# Reading a nanobody interface on holo-[acyl-carrier-protein] synthase

One isoleucine in a strand of the target offers a binder both a hydrophobic side chain to lean on and a backbone to pair with. The target is holo-[acyl-carrier-protein] synthase from Bacillota, and the binder is a 120-residue nanobody. All structures and binding effects here are predicted by computation rather than measured at the bench.

Target sequence: MIIGTGVDMIEIARIAAAAQNPRFRERVYTPRELAESGAAGHRLAGFFAAKEALLKAMGTGLSSFSWREMEIGHDALGAPRFAVNGKIQDFLAAKGVARIHLSISHSREYAIAQVVLEEGG

Starting nanobody: QVQLVESGGGVVQPGRSLRLSCAASGFTDPVYSEGWYRQAPGKQRELVASIRIEGGETNYADSVKGRFTISRDNSKNTMYLQMNSLKPEDTAVYYCATTTLSRGTFTWYWGQGTQVTVSS

Predicted starting complex, target first:
Amino acid sequence: MIIGTGVDMIEIARIAAAAQNPRFRERVYTPRELAESGAAGHRLAGFFAAKEALLKAMGTGLSSFSWREMEIGHDALGAPRFAVNGKIQDFLAAKGVARIHLSISHSREYAIAQVVLEEGG
Amino acid sequence: QVQLVESGGGVVQPGRSLRLSCAASGFTDPVYSEGWYRQAPGKQRELVASIRIEGGETNYADSVKGRFTISRDNSKNTMYLQMNSLKPEDTAVYYCATTTLSRGTFTWYWGQGTQVTVSS
């Protein structure tokens, strides 16, 4: 059963501009995310959209959670990998979430991400 | 086939200790974290303790801090929960849980649970 869904769409240029600020980069992205993305604005925008989509699916906003409790990367086939830790992980487990599904796409100007939270059987 | 098998539950008097074990097998995806949750009759399942595989960072519920310790033996693929100074309020079914990463999917797996009863 689906417990929640979230979608977020963001301008790549907005995130690319914000990511020029080291405090923003380090607050929002994990070291692994920064290493895998380099300075690629569209990838950073996709990661940001994914984190926003998860927060929307949870229905809490950021609250007492941290951006770096959410981590996105890609496998060898280019599929995104979403992982959570810390308080976000505990919140989702307490709500009975068994699986977090993620899809990320972009055009030249926008990145979009969709999250689906699935309850266990 | 993923399997999580808890052991070490039982009936004990207040102030005593128990050690829970969770043996894990059958994972084909990378394990991200492991943890213990508990559910008392008529209550929601709640976090007790968790541990991150990478780096070993731990997290505890306020109600168990200083009394319970989570640890992992990587060579045995086994997680432990040392429960000291047990109270009647700790009475619950204890579940081990493991999270894995898969292509675009973060997945929880649960054990069947082990009963802990602290009777005064």
């Amino acid at each position: 059963m689906i417990i929640g869904t979230g979608v977020d769409m963001i301008e790549i240029a907005r995130i690319a501009a914000a990511a020029q600020n080291p405090r923003f980069r380090e607050r929002v992205y994990t070291p692994r995310e920064l290493a895998e993305s380099g300075a690629a604005g569209h990838r950073l925008a996709g990661f940001f959209a994914a984190k926003e989509a998860l927060l929307k699916a949870m229905g809490t906003g950021l609250s007492s959670f941290s951006w770096r409790e959410m981590e996105i990367g890609h496998d060898a086939l280019g599929a995104p990998r979403f992982a959570v830790n810390g308080k976000i992980q505990d919140f989702l487990a307490a709500k009975g979430v068994a699986r977090i599904h993620l899809s990320i796409s972009h055009s030249r100007e926008y990145a979009i991400a969709q999250v689906v939270l699935e309850e266990g059987g | 086939q993923v399997q999580l098998v808890e052991s070490g539950g039982g009936v004990v008097q207040p102030g005593r200790s128990l050690r829970l074990s969770c043996a894990a097998s059958g994972f084909t995806d990378p394990v991200y974290s492991e943890g213990w949750y508990r559910q008392a009759p008529g209550k929601q399942r709640e976090l007790v303790a968790s541990i991150r595989i990478e780096g070993g960072e731990t997290n505890y519920a306020d109600s168990v801090k200083g009394r319970f310790t989570i640890s992992r033996d990587n060579s045995k693929n086994t997680m432990y929960l040392q429960m000291n100074s047990l109270k009647p309020e700790d009475t619950a079914v204890y579940y081990c849980a493991t999270t894995t990463l898969s292509r675009g999917t973060f997945t929880w797996y649960w054990g069947q649970g082990t009963q802990v009863t602290v009777s005064s």

Numbering runs sequentially along each chain, without an antibody scheme. Residues belong to the nanobody unless marked as the target's.

That isoleucine is target I100, and the nanobody's CDR3 loop runs alongside it, while CDR1, CDR2 and the framework touch the surrounding surface. Each variant makes one substitution in the current lead, the best design so far, and is ranked against it.

## 1. S33R

Should S33R be considered a downgrade from the starting design? Yes, it is a predicted downgrade. S33, in CDR1, only grazes target Q89, and with arginine there the model finds no reliable pose. A long, charged side chain may be hard to fit where serine sits, so S33 stays.

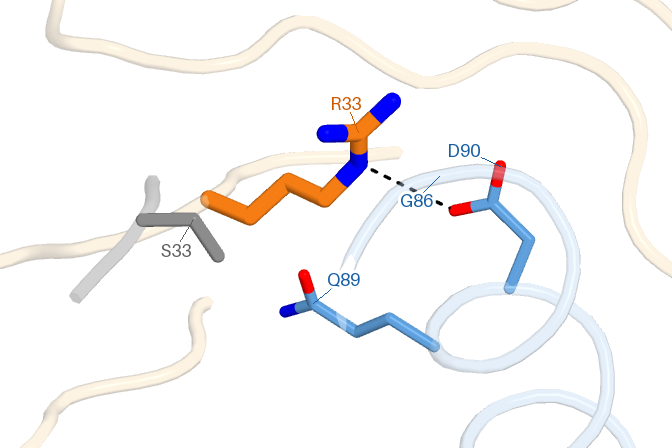
S33R beside target G86, Q89 and D90, with the old side chain in gray, the new one in orange and target residues in blue. These views use one predicted model apiece and draw its polar contacts as dashes; a bond that most other predictions lack is treated as absent in the text.

## 2. T107Y

What's the verdict on T107Y? Unfavourable, with weaker predicted binding. T107, in CDR3, rests against target R99. The tyrosine variant cannot be placed with confidence, so we can only infer that its large ring suits this spot less well than compact threonine. The starting design remains the current lead.

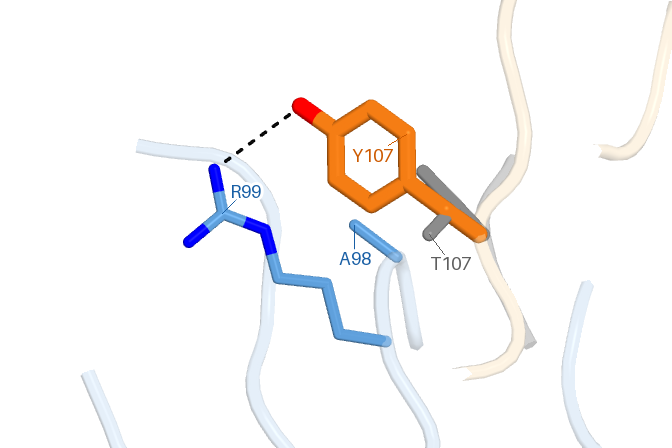
T107Y with target A98 and R99.

## 3. E57A

If we make E57A, do we lose affinity? No, we are predicted to gain a great deal. Neither glutamate nor alanine at this CDR2 position keeps a steady contact with the target, so direct contacts do not explain the gain. Removing a negative charge might help the loop's conformation or its longer-range electrostatics. This variant becomes the current lead.

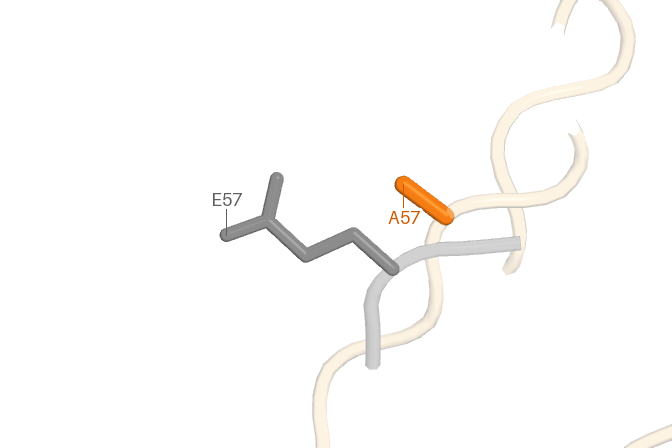
E57A, with no target residue close enough to draw.

## 4. L101E

Do we keep or toss L101E? Toss it, because modelled binding worsens sharply. In the current lead, L101 of CDR3 lies against target R81 and A83, whereas the glutamate variant has no dependable pose. A nearby arginine might seem to invite an acid, but leucine probably supplies nonpolar packing that a carboxylate cannot replace.

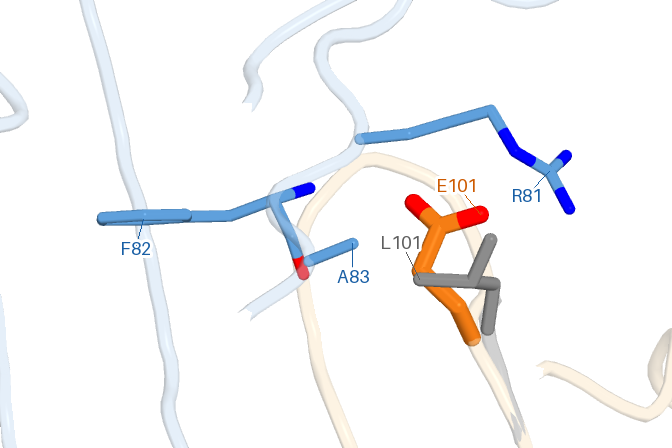
L101E laid onto the earlier design's pose, with target R81, F82 and A83.

## 5. F106I

Is F106I harmful or helpful to the complex? Very harmful, by prediction. F106, in CDR3, nestles among target F82, A83, V84 and I100, and its backbone hydrogen-bonds to that of target I100. With isoleucine, no convincing complex emerges. Although still hydrophobic, a branched side chain may not reproduce the fit of a flat ring. F106 stays.

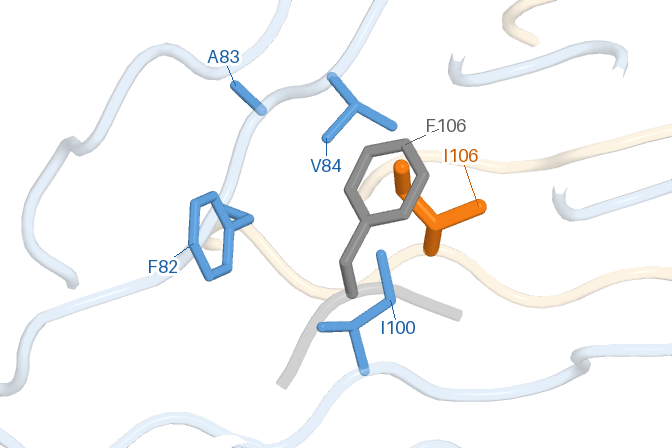
F106I with target F82, A83, V84 and I100.

## 6. Y32I

Does Y32I count as a step down from the current lead? Yes, the computed drop is large. Y32, in CDR1, touches target A83 and N85 and hydrogen-bonds to the latter. Isoleucine has neither the ring nor the hydroxyl, which may be why its variant cannot be reliably positioned. Tyrosine is retained.

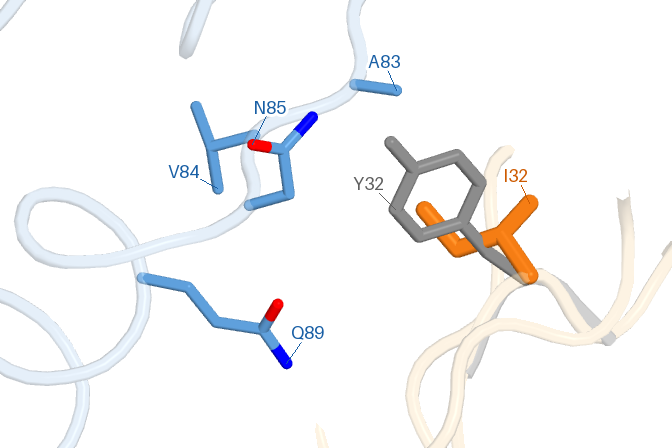
Y32I laid onto the earlier design's pose, with target A83, V84, N85 and Q89.

## 7. R103V

How should we judge R103V? As neutral, with predicted binding about the same. R103, in CDR3, contacts target D75 and A79 and forms a salt bridge with the aspartate, while valine only brushes both. Nearby, T105 trades its hydrogen bond to target H101 for packing and loses contact with target R99.

The salt bridge appears to add little overall, perhaps because water competes for both charges. The current lead keeps R103.

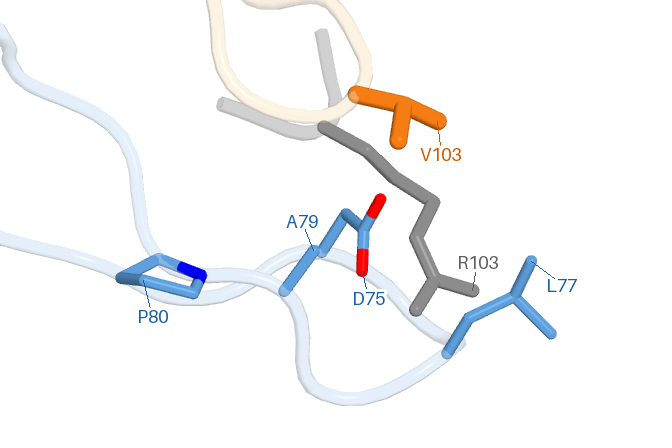
R103V with target D75, L77, A79 and P80.

## 8. T107W

Does T107W cost us affinity? Yes, predicted affinity falls. Tryptophan leans on target R99 just as threonine does, and T105 gains packing against target H101, so the contacts alone do not explain the loss. The much larger side chain finds no additional partner and may be awkward to accommodate. T107 stays.

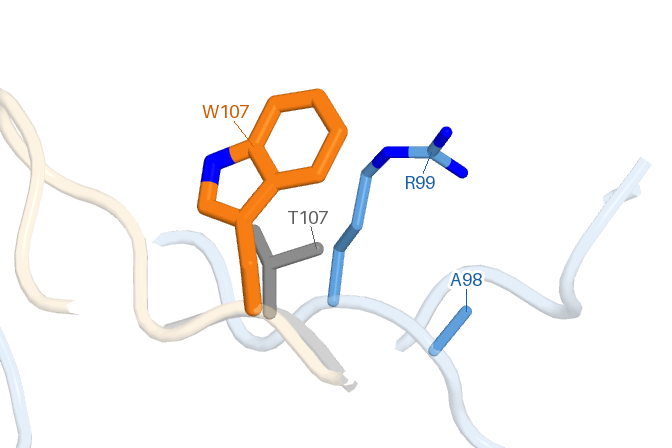
T107W with target A98 and R99.

## 9. T107Q

Is T107Q one to keep or to toss? Toss it, as binding is expected to be far weaker. Threonine's contact with target R99 gives way to a complex too uncertain to interpret. Both side chains are polar, so polarity alone seems insufficient, and threonine's short, constrained shape may matter.

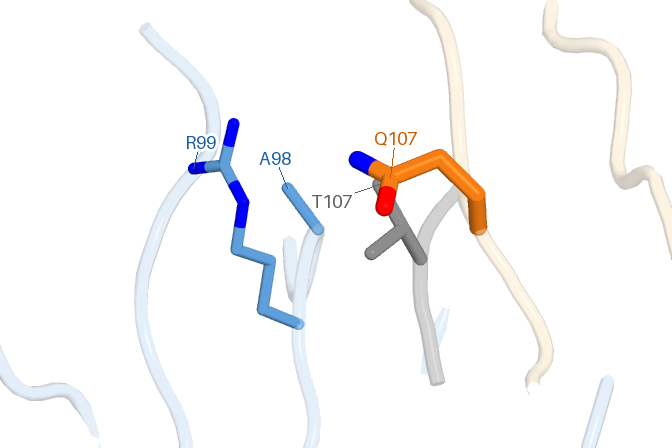
T107Q with target A98 and R99.

## 10. W108Q

Does W108Q help or harm the complex? It does severe harm in the model. W108, in CDR3, spreads across target V84, Q89, L92, A93, V97, A98 and I100, and makes a backbone hydrogen bond with target A98. The glutamine variant yields no trustworthy pose. A smaller, polar side chain probably cannot cover this largely hydrophobic patch between helix and strands, and tryptophan stays.

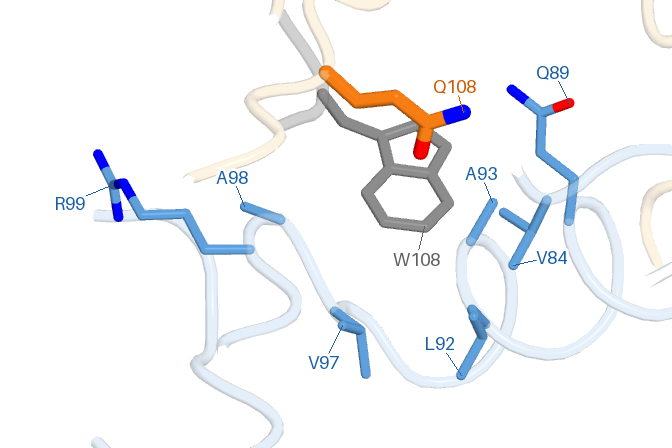
W108Q with target V84, Q89, L92, A93, V97, A98 and R99.

## 11. T107I

Should we regard T107I as a downgrade? Yes, predicted binding is weaker. Isoleucine preserves both the contact with target R99 and threonine's branching near the backbone, but it is larger and lacks the hydroxyl. The contacts reveal no cause, though together with tyrosine, tryptophan and glutamine this result suggests a preference for a small hydroxyl-bearing residue. The current lead is unchanged.

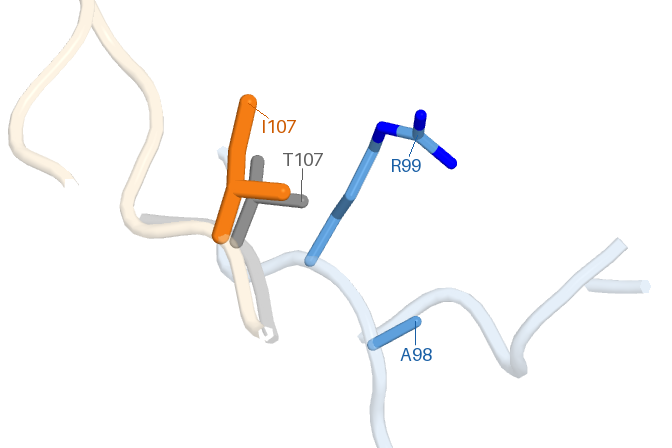
T107I with target A98 and R99.

## 12. F106Q

What's the verdict on F106Q? Unfavourable, since computed binding weakens. Glutamine keeps contact with target F82, A83 and V84, retains the backbone bond to target I100, and adds a hydrogen bond to the backbone of target V84. However, the ring's packing against target I100 is gone.

Elsewhere, Y37 gains a hydrogen bond to target Q89, and T105 settles against target H101. Y32 and S33 lose their hydrogen bonds to target N85 and Q89 respectively, and W108 loses touch with target V97. The new contacts may soften the loss relative to isoleucine, but F106 stays.

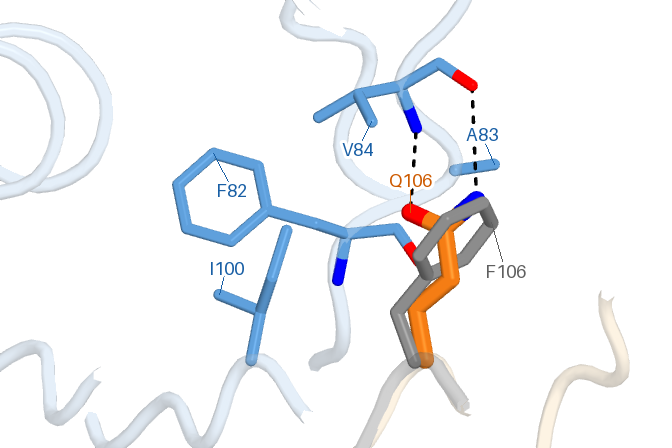
F106Q with target F82, A83, V84 and I100.

## 13. F106L

If we make F106L, does affinity suffer? Yes, it is predicted to fall steeply. Where phenylalanine sits against target F82, A83, V84 and I100, leucine gives no well-defined complex and is set aside. Both leucine and isoleucine fare worse than polar glutamine, which suggests that hydrophobicity alone does not satisfy this position.

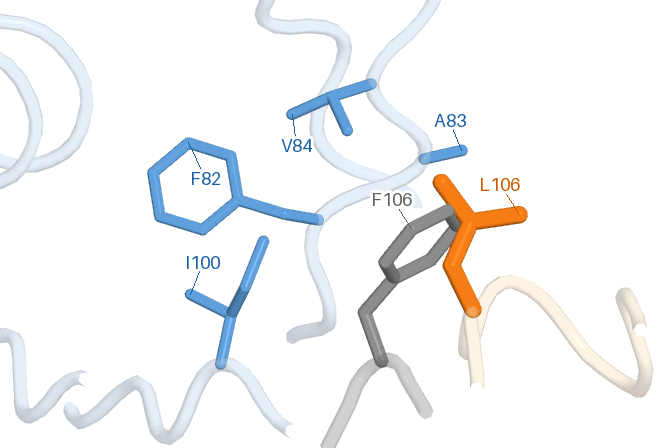
F106L with target F82, A83, V84 and I100.

## 14. P30T

Should we keep or toss P30T? Keep it, because predicted binding improves. P30, in CDR1, scarcely reaches target R81, whereas threonine hydrogen-bonds to it. A polar partner for the arginine plausibly explains the gain, though releasing proline's backbone constraint could contribute. The current lead now carries E57A and P30T.

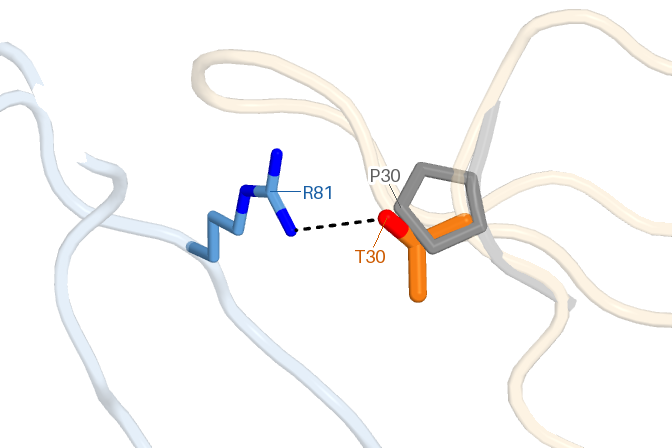
P30T with target R81.

## 15. S102G

Is S102G harmful or helpful? Helpful, according to the prediction. S102, in CDR3, skims target P80 and R81, and glycine skims only the arginine. Further along the loop, T107 gains a hydrogen bond to target R99, and T105 exchanges its hydrogen bond to target H101 for packing. S33 loses its hydrogen bond to target Q89, and W108 its contact with target A93.

Glycine permits backbone angles that other residues resist, so it may let the loop settle more comfortably. S102G joins the current lead.

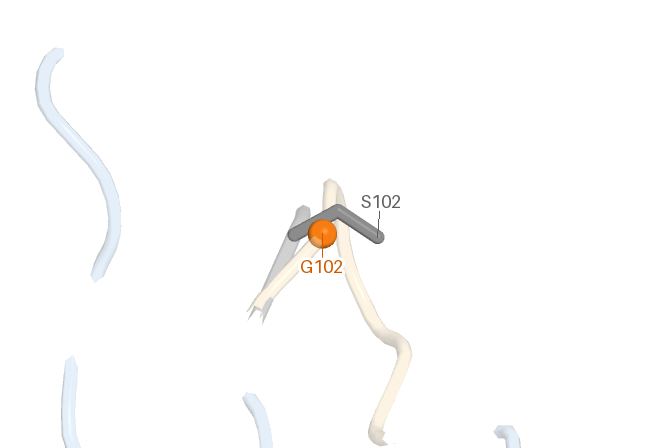
S102G, with no target residue close enough to draw.

## 16. L101P

Is L101P a downgrade from the current lead? Yes, and a large one by prediction. Leucine contacts target R81 and A83, but proline keeps only the arginine. The nanobody's R52 also comes close to target R32, bringing like charges together. As with glutamate, the loss of leucine's nonpolar reach is a likely cause, and proline may also distort the loop. L101 stays.

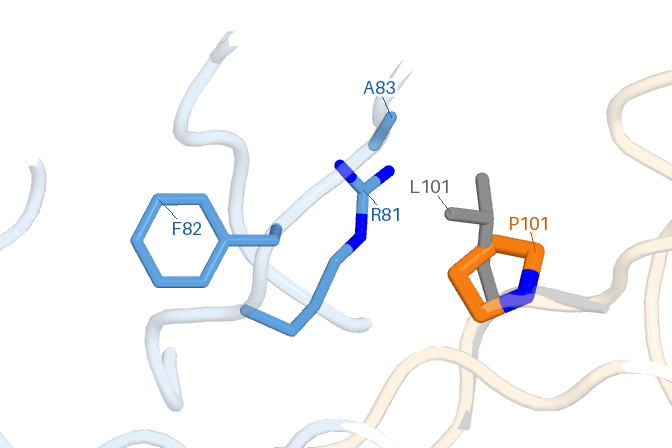
L101P with target R81, F82 and A83.

## 17. T99V

How does T99V fare? Unfavourably, with weaker modelled binding. Threonine and valine are similar in shape, and either makes only glancing contact with target Q89 from this CDR3 position. Yet Y37 loses its hydrogen bond to target D90, and W108 its contact with target V84. The threonine hydroxyl may help organize neighbouring parts of the nanobody, and T99 is retained.

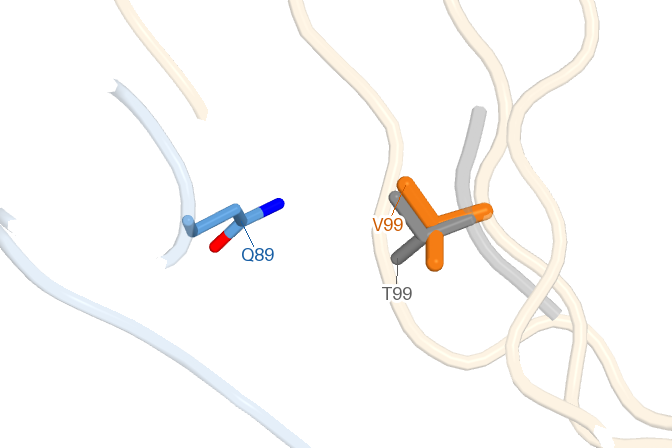
T99V with target Q89.

## 18. F106W

Do we give up affinity with F106W? Yes, predicted affinity drops greatly. Tryptophan preserves phenylalanine's contacts and also reaches target Q89. Meanwhile, Y37 loses its hydrogen bond to target D90, L101 parts from target A83, and W108 parts from target V84. The larger ring seems to fit at its neighbours' expense, so F106 stays.

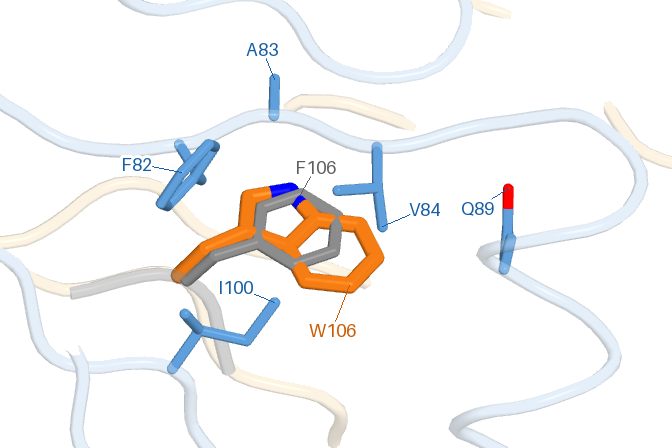
F106W with target F82, A83, V84, Q89 and I100.

## What this target wants from a binder

The best design of the series combines P30T, E57A and S102G. It ranks far above the start in predicted binding, and its interface is modelled with confidence.

Final nanobody: QVQLVESGGGVVQPGRSLRLSCAASGFTDTVYSEGWYRQAPGKQRELVASIRIEGGATNYADSVKGRFTISRDNSKNTMYLQMNSLKPEDTAVYYCATTTLGRGTFTWYWGQGTQVTVSS

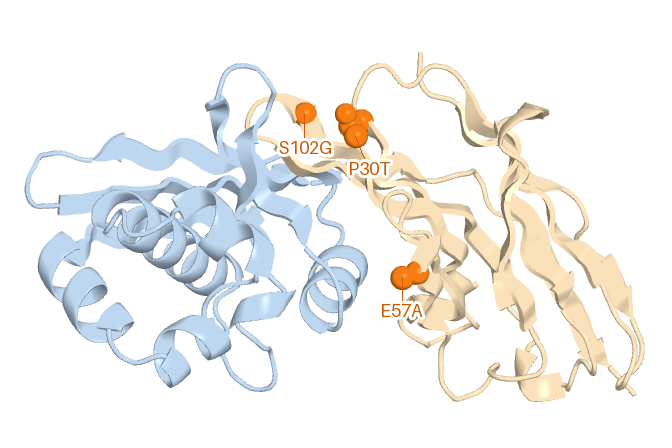
The whole final complex, with the target in pale blue, the nanobody in pale orange and the side chains that differ from the start as orange spheres.

The predictions favour a CDR3 that pairs backbone to backbone with a target strand, with G104, F106 and W108 bonding to target L102, I100 and A98 respectively. Its side chains then need the right shapes: phenylalanine at 106, tryptophan at 108 for the broad hydrophobic patch, leucine at 101 against target R81 and A83, and compact threonine at 107 beside target R99.

Around this core, they favour tyrosine at 32 against target A83, and threonine at 30. Alanine at 57, threonine at 99 and glycine at 102 are preferred despite little or no direct contact, while position 103 tolerates losing its charge. Framework residues Y37, L47 and W110 meet the helix bearing target D90 and A93, and E54 forms a salt bridge with target R32, although no variant tests these positions.

The predictions argue against added bulk at 33 or 107, an acid or proline at 101, and trading away the aromatic rings at 32, 106 and 108. At 106 even a larger ring is disfavoured, so weigh any new contact against those lost elsewhere in the interface.